# Minibinder edits against an Acidithiobacillaceae methylated-DNA--[protein]-cysteine S-methyltransferase

Target sequence: MDSSLGFSAPVPGIVSRWRYSVASIGTLTLEFCDAALIGLSPVFGQVEELPDLPADHPVAQALVAYAAGDFEAYERCRRRLLLRVLGTPFQQQVCRALQEIPLGQIRSYGELASRLQNTPRAVGQACRRNPIAILIPCHRVLAKDGLGGYAGEREGAALSYKKLLLQHEGVWHGQA

Starting binder: NEILKILNILIEIAYEMIEKIAERQDKAADDDDDDDEDDKKYDELKRIYFSLLQLYSIYLKLQ

Predicted structure:
Amino acid sequence: MDSSLGFSAPVPGIVSRWRYSVASIGTLTLEFCDAALIGLSPVFGQVEELPDLPADHPVAQALVAYAAGDFEAYERCRRRLLLRVLGTPFQQQVCRALQEIPLGQIRSYGELASRLQNTPRAVGQACRRNPIAILIPCHRVLAKDGLGGYAGEREGAALSYKKLLLQHEGVWHGQA
Amino acid sequence: NEILKILNILIEIAYEMIEKIAERQDKAADDDDDDDEDDKKYDELKRIYFSLLQLYSIYLKLQ
Repeated sequence: MDSSLGFSAPVPGIVSRWRYSVASIGTLTLEFCDAALIGLSPVFGQVEELPDLPADHPVAQALVAYAAGDFEAYERCRRRLLLRVLGTPFQQQVCRALQEIPLGQIRSYGELASRLQNTPRAVGQACRRNPIAILIPCHRVLAKDGLGGYAGEREGAALSYKKLLLQHEGVWHGQA
Repeated sequence: NEILKILNILIEIAYEMIEKIAERQDKAADDDDDDDEDDKKYDELKRIYFSLLQLYSIYLKLQ
């Protein structure tokens, strides 16, 4: 079953919020609308009082596999997850293109922009709007002259997290 | 239920406002002026949108 990336309905479902901590990739906040994951964000500060996601939940299993470097298992788990992204048709195109970037590879904003027939600025903004970190791998998109931004930041904890994910995946930008 | 109807209206309004900002950003040219105000508005409206969804979920459970 493929991931669903379309999310254009204004009709609400049952929203729940959770946290999950996994070694090497830290503490994450998760948001669900019914069964669909709609948010996954690293925590860069005080951790909210949220219930822990059960360890047998499919998202937790995917994150554990990712953190362990068992990328074959990660990819199997990831493909079975139901993801929904709030977004325009272009947001959906960008998120689908991001999911096509193989683990261990990178793309530039310009490359994606050419494929999607838009500007690097528009692609960058769509990457900024990505609410599902890691599973929709916006961290695999780099600026021509460096890491670029992450989660709307060009320095600080968020950019350090982008570097951590890239290092975990065996990809280095600007260091040979 | 009247409260659920009101929440749905507010959710739809917030979603439409979010969508308009995203559509504008989708059409941004590389030489357009930087507009951090759209980023801030998007983040704030998204927070409001998800807060309304949480309220809807809470109220639905109370029914």

All structures and binding effects here are computed predictions, not measurements.

## D39K+F50Y

With D39K+F50Y, predicted affinity is higher than for the starting binder. In a shifted pose, Tyr50 keeps the old phenylalanine's contact with target Ile38 and also reaches target Pro10 and Leu86. Lys39 still lies against target Arg128 but gives up the aspartate's salt bridge. Wider nonpolar contact may outweigh that loss, though neither edit is tested alone. This mutant becomes the running best.

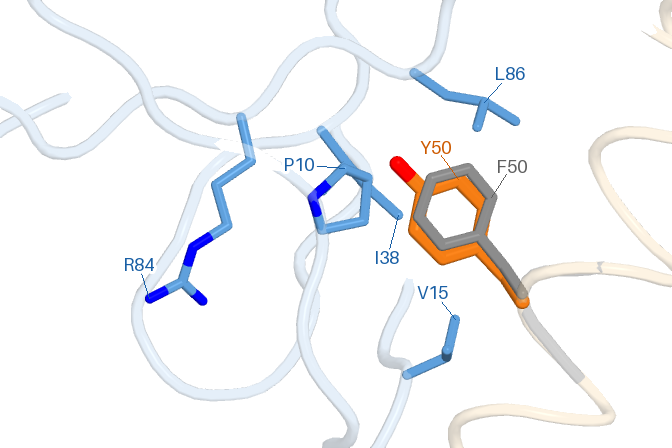
F50Y near target Pro10, Ile38 and Leu86, with the old binder overlaid on the new pose; old side chains are gray, new ones orange and target residues blue. Each close-up shows one of several predicted models, with close polar atoms joined by dashes; the text counts only contacts that most of the models share.

## D35V+Y50M

D35V+Y50M is predicted to be strongly deleterious. In the binder's second helix, Val35 cannot form the salt bridge that Asp35 makes with target Arg121. Met50 retains target Ile38 but loses Pro10 and Leu86. Both a charge pair and a broad aromatic surface are gone, and either could explain the drop.

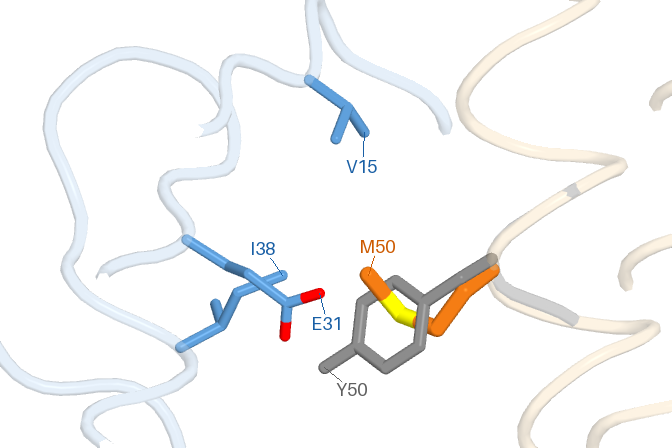
Y50M with target Val15, Glu31 and Ile38, the old binder overlaid on the new pose.

## E12R+A22G

The modelled interface deteriorates sharply with E12R+A22G. Binder position 12 has no lasting target contact as either residue. Ala22, in the first helix, rests against target Arg129, which Gly22 only grazes. Glycine removes the methyl group and tends to destabilize helices, making it the likelier cause.

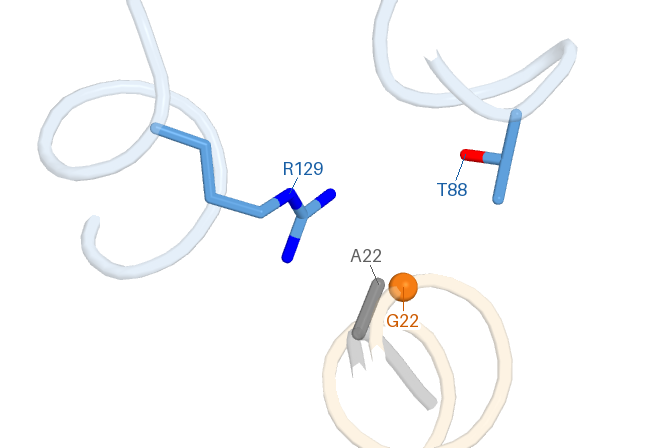
A22G with target Thr88 and Arg129.

## Y15G+L53Q

Y15G+L53Q has a negative predicted effect. Removing the binder's Tyr15 ring costs its contact with target Leu86 and its hydrogen bond to the target's Gly87 backbone. Gln53 stays by target Pro10 and Val11 and trades Pro12 for Val15, putting a polar amide among nonpolar groups. Either change could contribute, and the pose shifts.

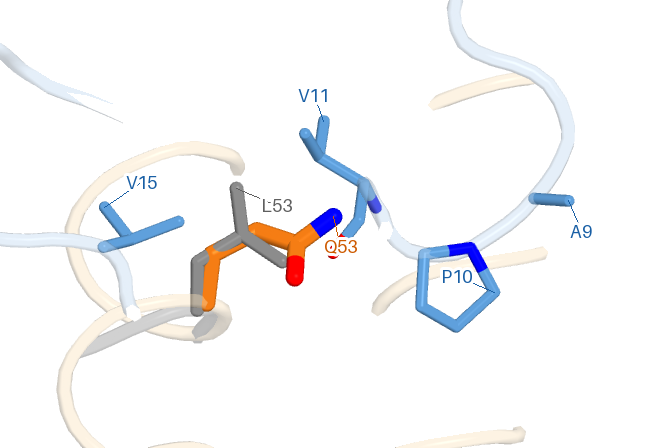
L53Q with target Ala9, Pro10, Val11 and Val15, the old binder overlaid on the new pose.

## E19Q+Q54L

Predicted affinity is lower for E19Q+Q54L. As the binder repositions, residue 19 moves from target Thr88 to Gly87. Leu54 still touches target Val15 but loses Ile14, and its side chain cannot replace the glutamine's hydrogen bond to the Val15 backbone. This site may need a polar partner more than extra hydrophobic surface.

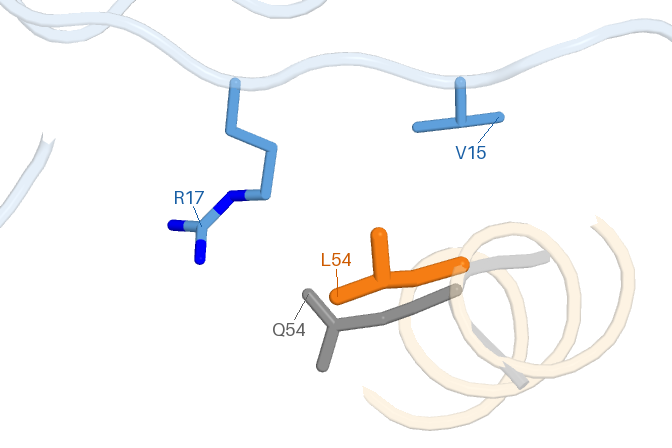
Q54L with target Val15 and Arg17, the old binder overlaid on the new pose.

## Y15F+Y49F

Y15F+Y49F is predicted to be roughly neutral. Binder Phe15 loses the hydrogen bond to target Gly87 but stays against Leu86, while Phe49 keeps the tyrosine's contacts with target Pro10 and Leu86. The rings seem to matter more than the hydroxyls, although a new hydrogen bond from binder Tyr42 to the target's Leu86 backbone may compensate. The running best is unchanged.

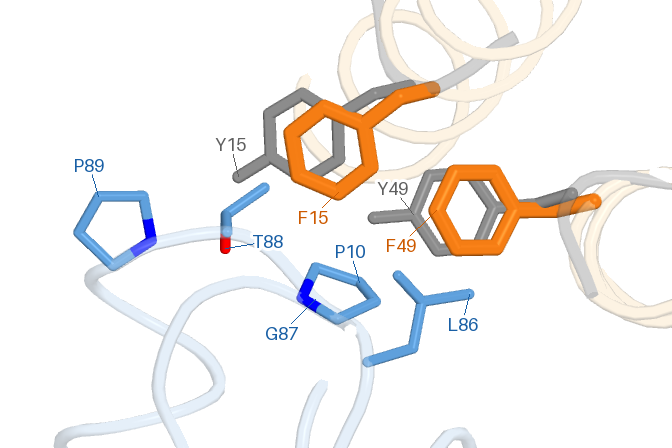
Y15F and Y49F with target Pro10 and the Leu86 to Pro89 stretch.

## E19Q+Y56W

The modelled interface improves with E19Q+Y56W. Binder Tyr56 touches only target Pro12, whereas the larger Trp56 covers Pro10, Val11 and Pro12, a nonpolar loop well suited to an indole ring. Gln19 keeps the glutamate's contact with target Thr88, and binder Tyr50 gains target Cys33. The contacts point to tryptophan, but its effect is not isolated. Both edits join the running best.

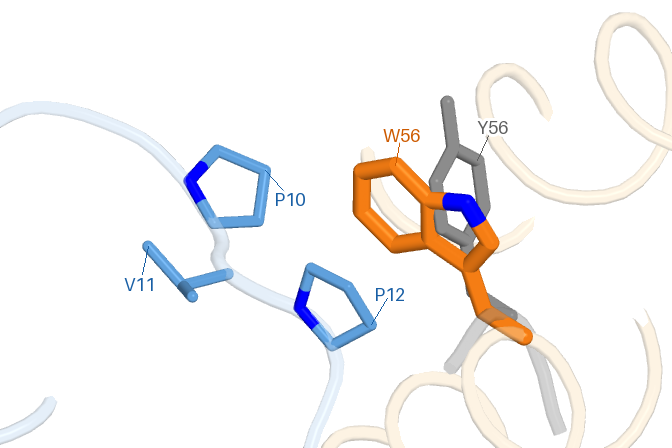
Y56W with target Pro10, Val11 and Pro12.

## A29G+L53M

A29G+L53M lowers predicted affinity substantially. In the binder's loop, Gly29 preserves the backbone hydrogen bond to target Arg121. Met53 touches target Pro12 in place of Pro10, and the main-chain hydrogen bond between residue 53 and target Gly13 disappears as the pose shifts. Branched leucine may seat this helix better, though a more flexible loop could also cost something.

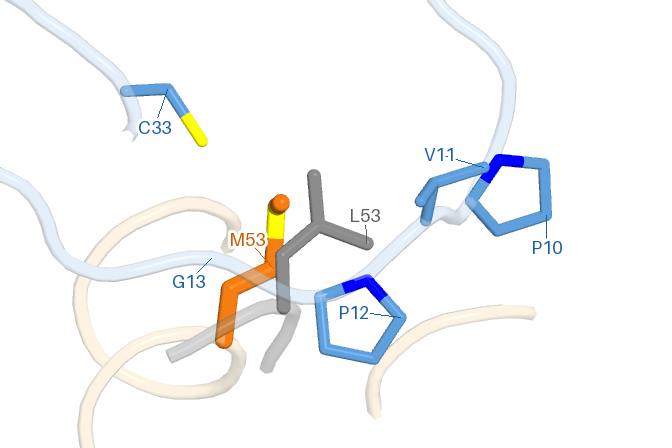
L53M with target Pro10 to Gly13 and Cys33.

## Y49F+Q54L

The predicted effect of Y49F+Q54L is strongly negative. Binder Phe49 nearly loses touch with target Leu86. Leu54 only brushes target Val15 and Arg17, without the glutamine's hydrogen bonds at Gly13 and Val15. Since Y49F appeared in a neutral mutant, albeit on an earlier design, Q54L is the stronger suspect.

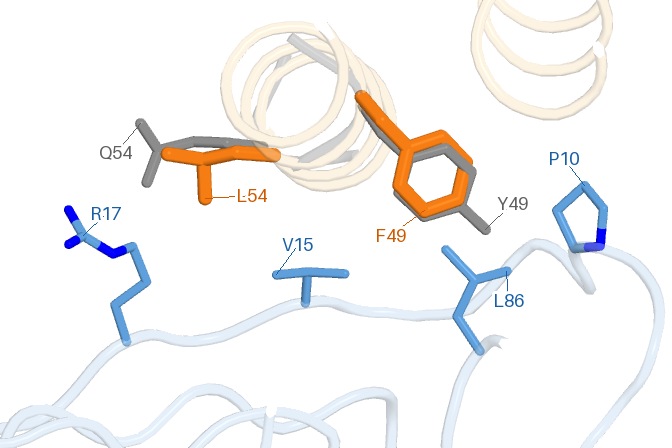
Q54L and Y49F with target Pro10, Val15, Arg17 and Leu86, the old binder overlaid on the new pose.

## Q25Y+D30N

Q25Y+D30N is predicted to be highly deleterious, and the binder cannot be placed reliably. In the running best, Gln25 lies against target Gln125 and hydrogen-bonds to Arg129, while Asp30 forms a salt bridge with target Arg121. A bulky ring and a lost negative charge plausibly suit this arginine-rich helix poorly, but the mutant's contacts are unknown.

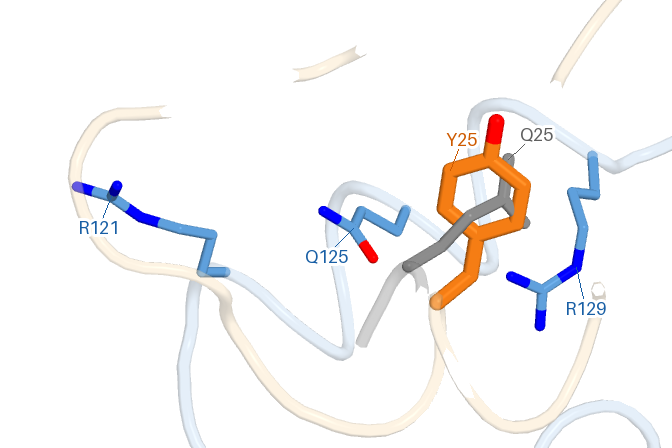
Q25Y with target Arg121, Gln125 and Arg129.

## L53P+S57G

With L53P+S57G, predicted affinity is far lower and the binding position is uncertain. The binder's original Leu53 and Ser57 sit one helical turn apart against the target's Pro10 to Gly13 loop. Proline and glycine both disfavor helices, so the pair may distort the segment that presents these contacts.

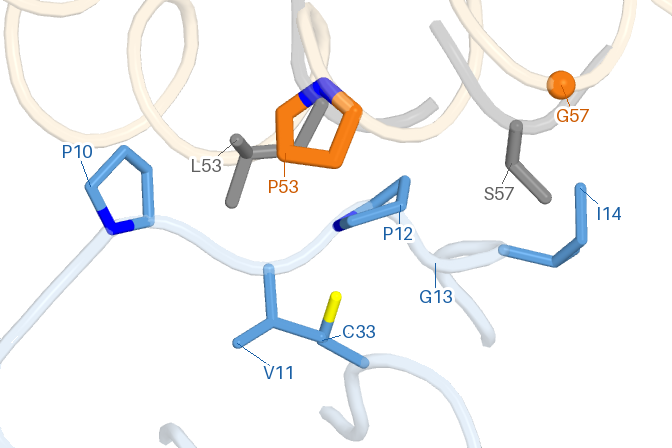
L53P and S57G with target Pro10 to Ile14 and Cys33, the mutant overlaid on the earlier pose.

## Y42D+L53H

The modelled interface deteriorates severely with Y42D+L53H, leaving no trustworthy pose. Binder Tyr42 normally spans from a hydrogen bond with the target's Leu86 backbone to a contact with target Arg129, a reach aspartate probably lacks. His53 would bring a polar ring to the site where leucine meets target Pro10.

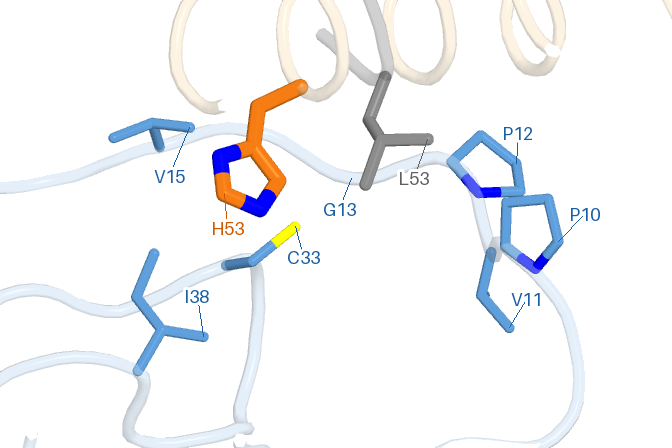
L53H with target Pro10 to Gly13, Val15, Cys33 and Ile38, the mutant overlaid on the earlier pose.

## A28P+D35E

A28P+D35E has a large negative predicted effect. Binder Glu35 keeps the salt bridge with target Arg121 and adds a hydrogen bond to target Gln125. Pro28 lies against target Arg121 and Ala122 but loses the alanine's backbone hydrogen bond to Arg121. Proline may constrain the binder's loop unfavorably: the pose shifts, and binder Ile11 and Tyr15 lose contacts some distance away.

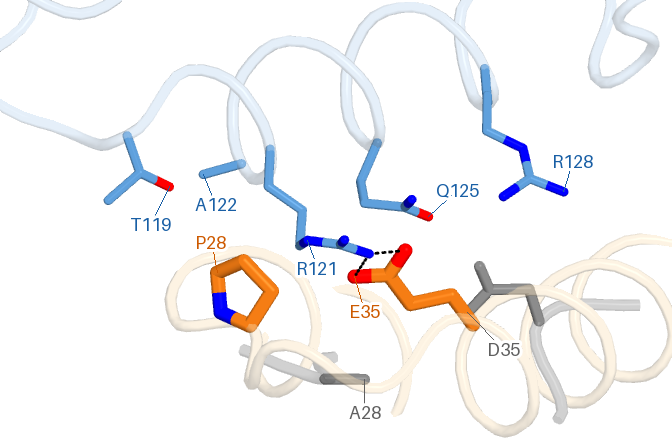
A28P and D35E with target Thr119, Arg121, Ala122, Gln125 and Arg128.

## E12R+Y50M

E12R+Y50M is predicted to be deleterious. Binder residue 12 again makes no stable contact with the target. Met50 keeps target Ile38 and picks up Glu31, but leaves Cys33 and Leu86. As in the earlier Y50M mutant, a slender chain seems unable to span the surface that the ring covers.

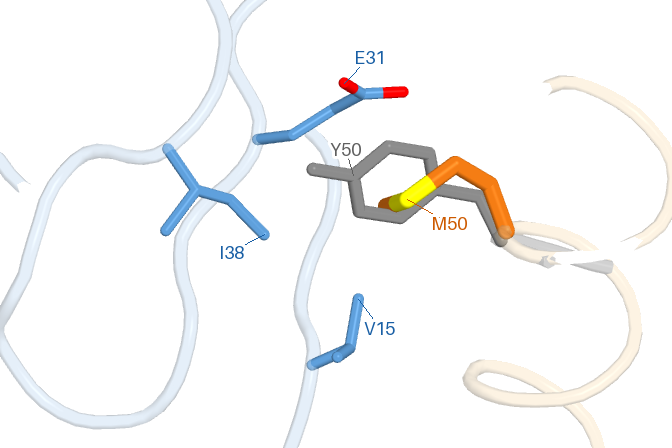
Y50M beside target Val15, Glu31 and Ile38, the old binder overlaid on the new pose.

## L53M+K61L

Predicted affinity is much lower with L53M+K61L. Near the binder's C-terminus, Lys61 only skims target Ile14, and Leu61 finds no regular partner. Met53 again swaps target Pro10 for Pro12 and loses the main-chain bond to Gly13. The same pattern with a different companion edit implicates methionine.

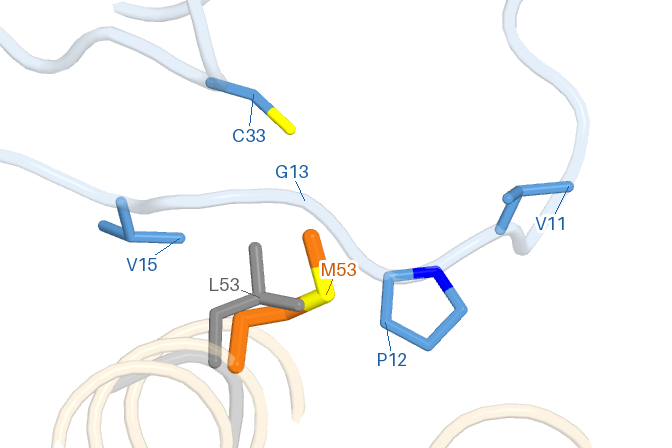
L53M with target Val11 to Gly13, Val15 and Cys33, the old binder overlaid on the new pose.

## Y15F+Q54D

The modelled interface deteriorates markedly with Y15F+Q54D. Binder Phe15 keeps target Phe7 and Leu86 but drops the hydrogen bond to Gly87, a loss tolerated earlier. Asp54 has only marginal contact with target Val15 and Arg17. Shorter than glutamine and lacking its amide donor, it makes neither of the old hydrogen bonds at target Gly13 and Val15, which may be the larger cost.

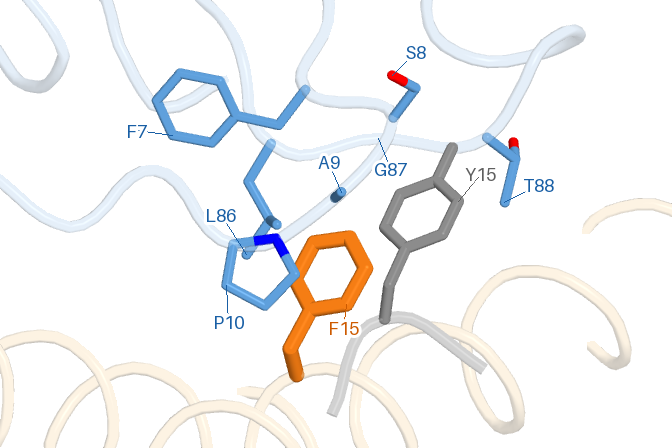
Y15F with target Phe7 to Pro10 and Leu86 to Thr88.

## Q54R+W56R

For Q54R+W56R, the predicted effect is negative. Binder Arg54 gains a salt bridge with target Glu31, but sits near the like charge of target Arg17 and loses the glutamine's hydrogen bonds. Arg56 hydrogen-bonds to the target's Val11 backbone in place of tryptophan's broad nonpolar contact. The new polar interactions apparently do not repay those losses.

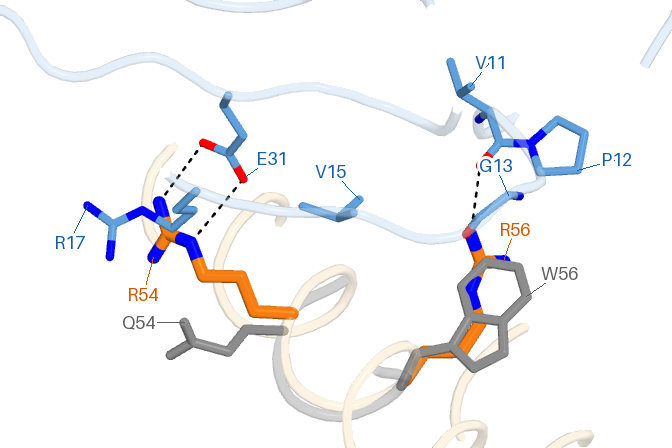
Q54R and W56R with target Val11 to Gly13, Val15, Arg17 and Glu31, the old binder overlaid on the new pose.

## K46T+S57Y

K46T+S57Y is predicted to be very deleterious. Binder Lys46 reaches target Leu86, while the shorter Thr46 makes no sustained contact. Tyr57 meets target Gly13 and Ile14, whereas serine sits against Pro12 and Gly13. The pose shifts, perhaps because the ring is too large for this close approach.

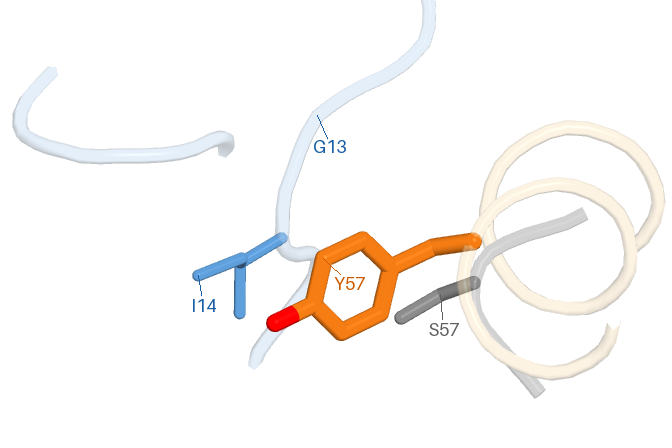
S57Y with target Gly13 and Ile14, the old binder overlaid on the new pose.

## K46Y+S57L

With K46Y+S57L, predicted affinity is far lower and no dependable pose emerges. Tyrosine replaces the binder lysine beside target Leu86, and leucine replaces the serine beside target Pro12 and Gly13. Crowding at position 57 would fit both this result and S57Y, but position 46 changes in both mutants too.

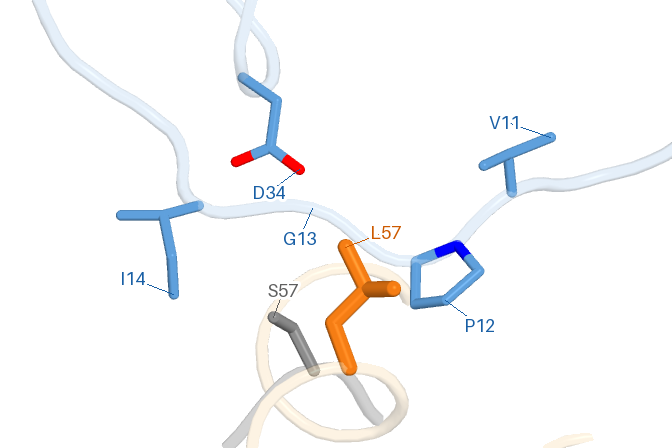
S57L with target Val11 to Ile14 and Asp34, the mutant overlaid on the earlier pose.

## Final design

The best design overall carries E19Q+D39K+F50Y+Y56W. Its interface is confidently modelled, and its predicted affinity is far higher than that of the starting binder.

Final sequence: NEILKILNILIEIAYEMIQKIAERQDKAADDDDDDDEDKKKYDELKRIYYSLLQLWSIYLKLQ

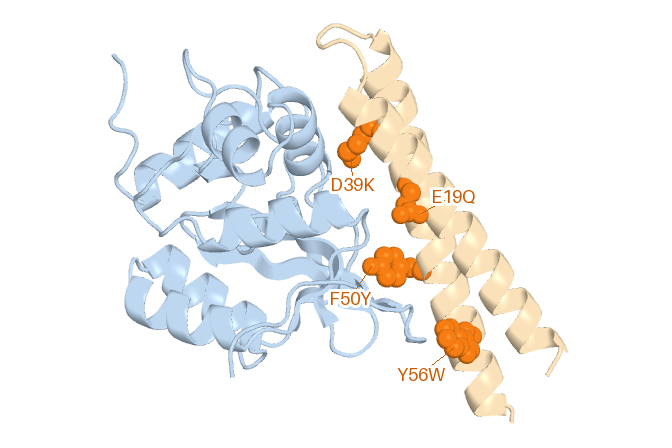
The final complex, with the target pale blue, the binder pale orange and the side chains that differ from the start as orange spheres.

## What the target wants from a binder

Because edits come in pairs, preferences at single positions are inferences.

On the target's nonpolar surface, the predictions favor broad aromatic side chains: binder Tyr50 across target Cys33, Ile38 and Leu86, and binder Trp56 over target Pro10 to Pro12. Rings at binder positions 15 and 49 also meet target Leu86, and their hydroxyls can be dispensable. Binder Tyr42 and Lys46 provide long side chains that reach the same residue.

Along the target's Pro10 to Val15 stretch, the predictions favor a close fit, with leucine at binder position 53, glutamine at 54 for its hydrogen bonds, and a small, non-glycine residue such as serine at 57.

At the target's arginine-rich helix, they favor keeping binder Ala22 and Gln25 by target Arg129, the backbone bonds from the binder's loop to target Arg121, and acidic residues at binder positions 26, 30, 35 and 36. Position 39 can do without its salt bridge.

The changes to avoid, by these predictions, are glycine or proline at contact positions, methionine at 50 or 53, polar residues at 53, replacement of Gln54, bulk at 25 or 57, and trading the ring at 56 for a charge.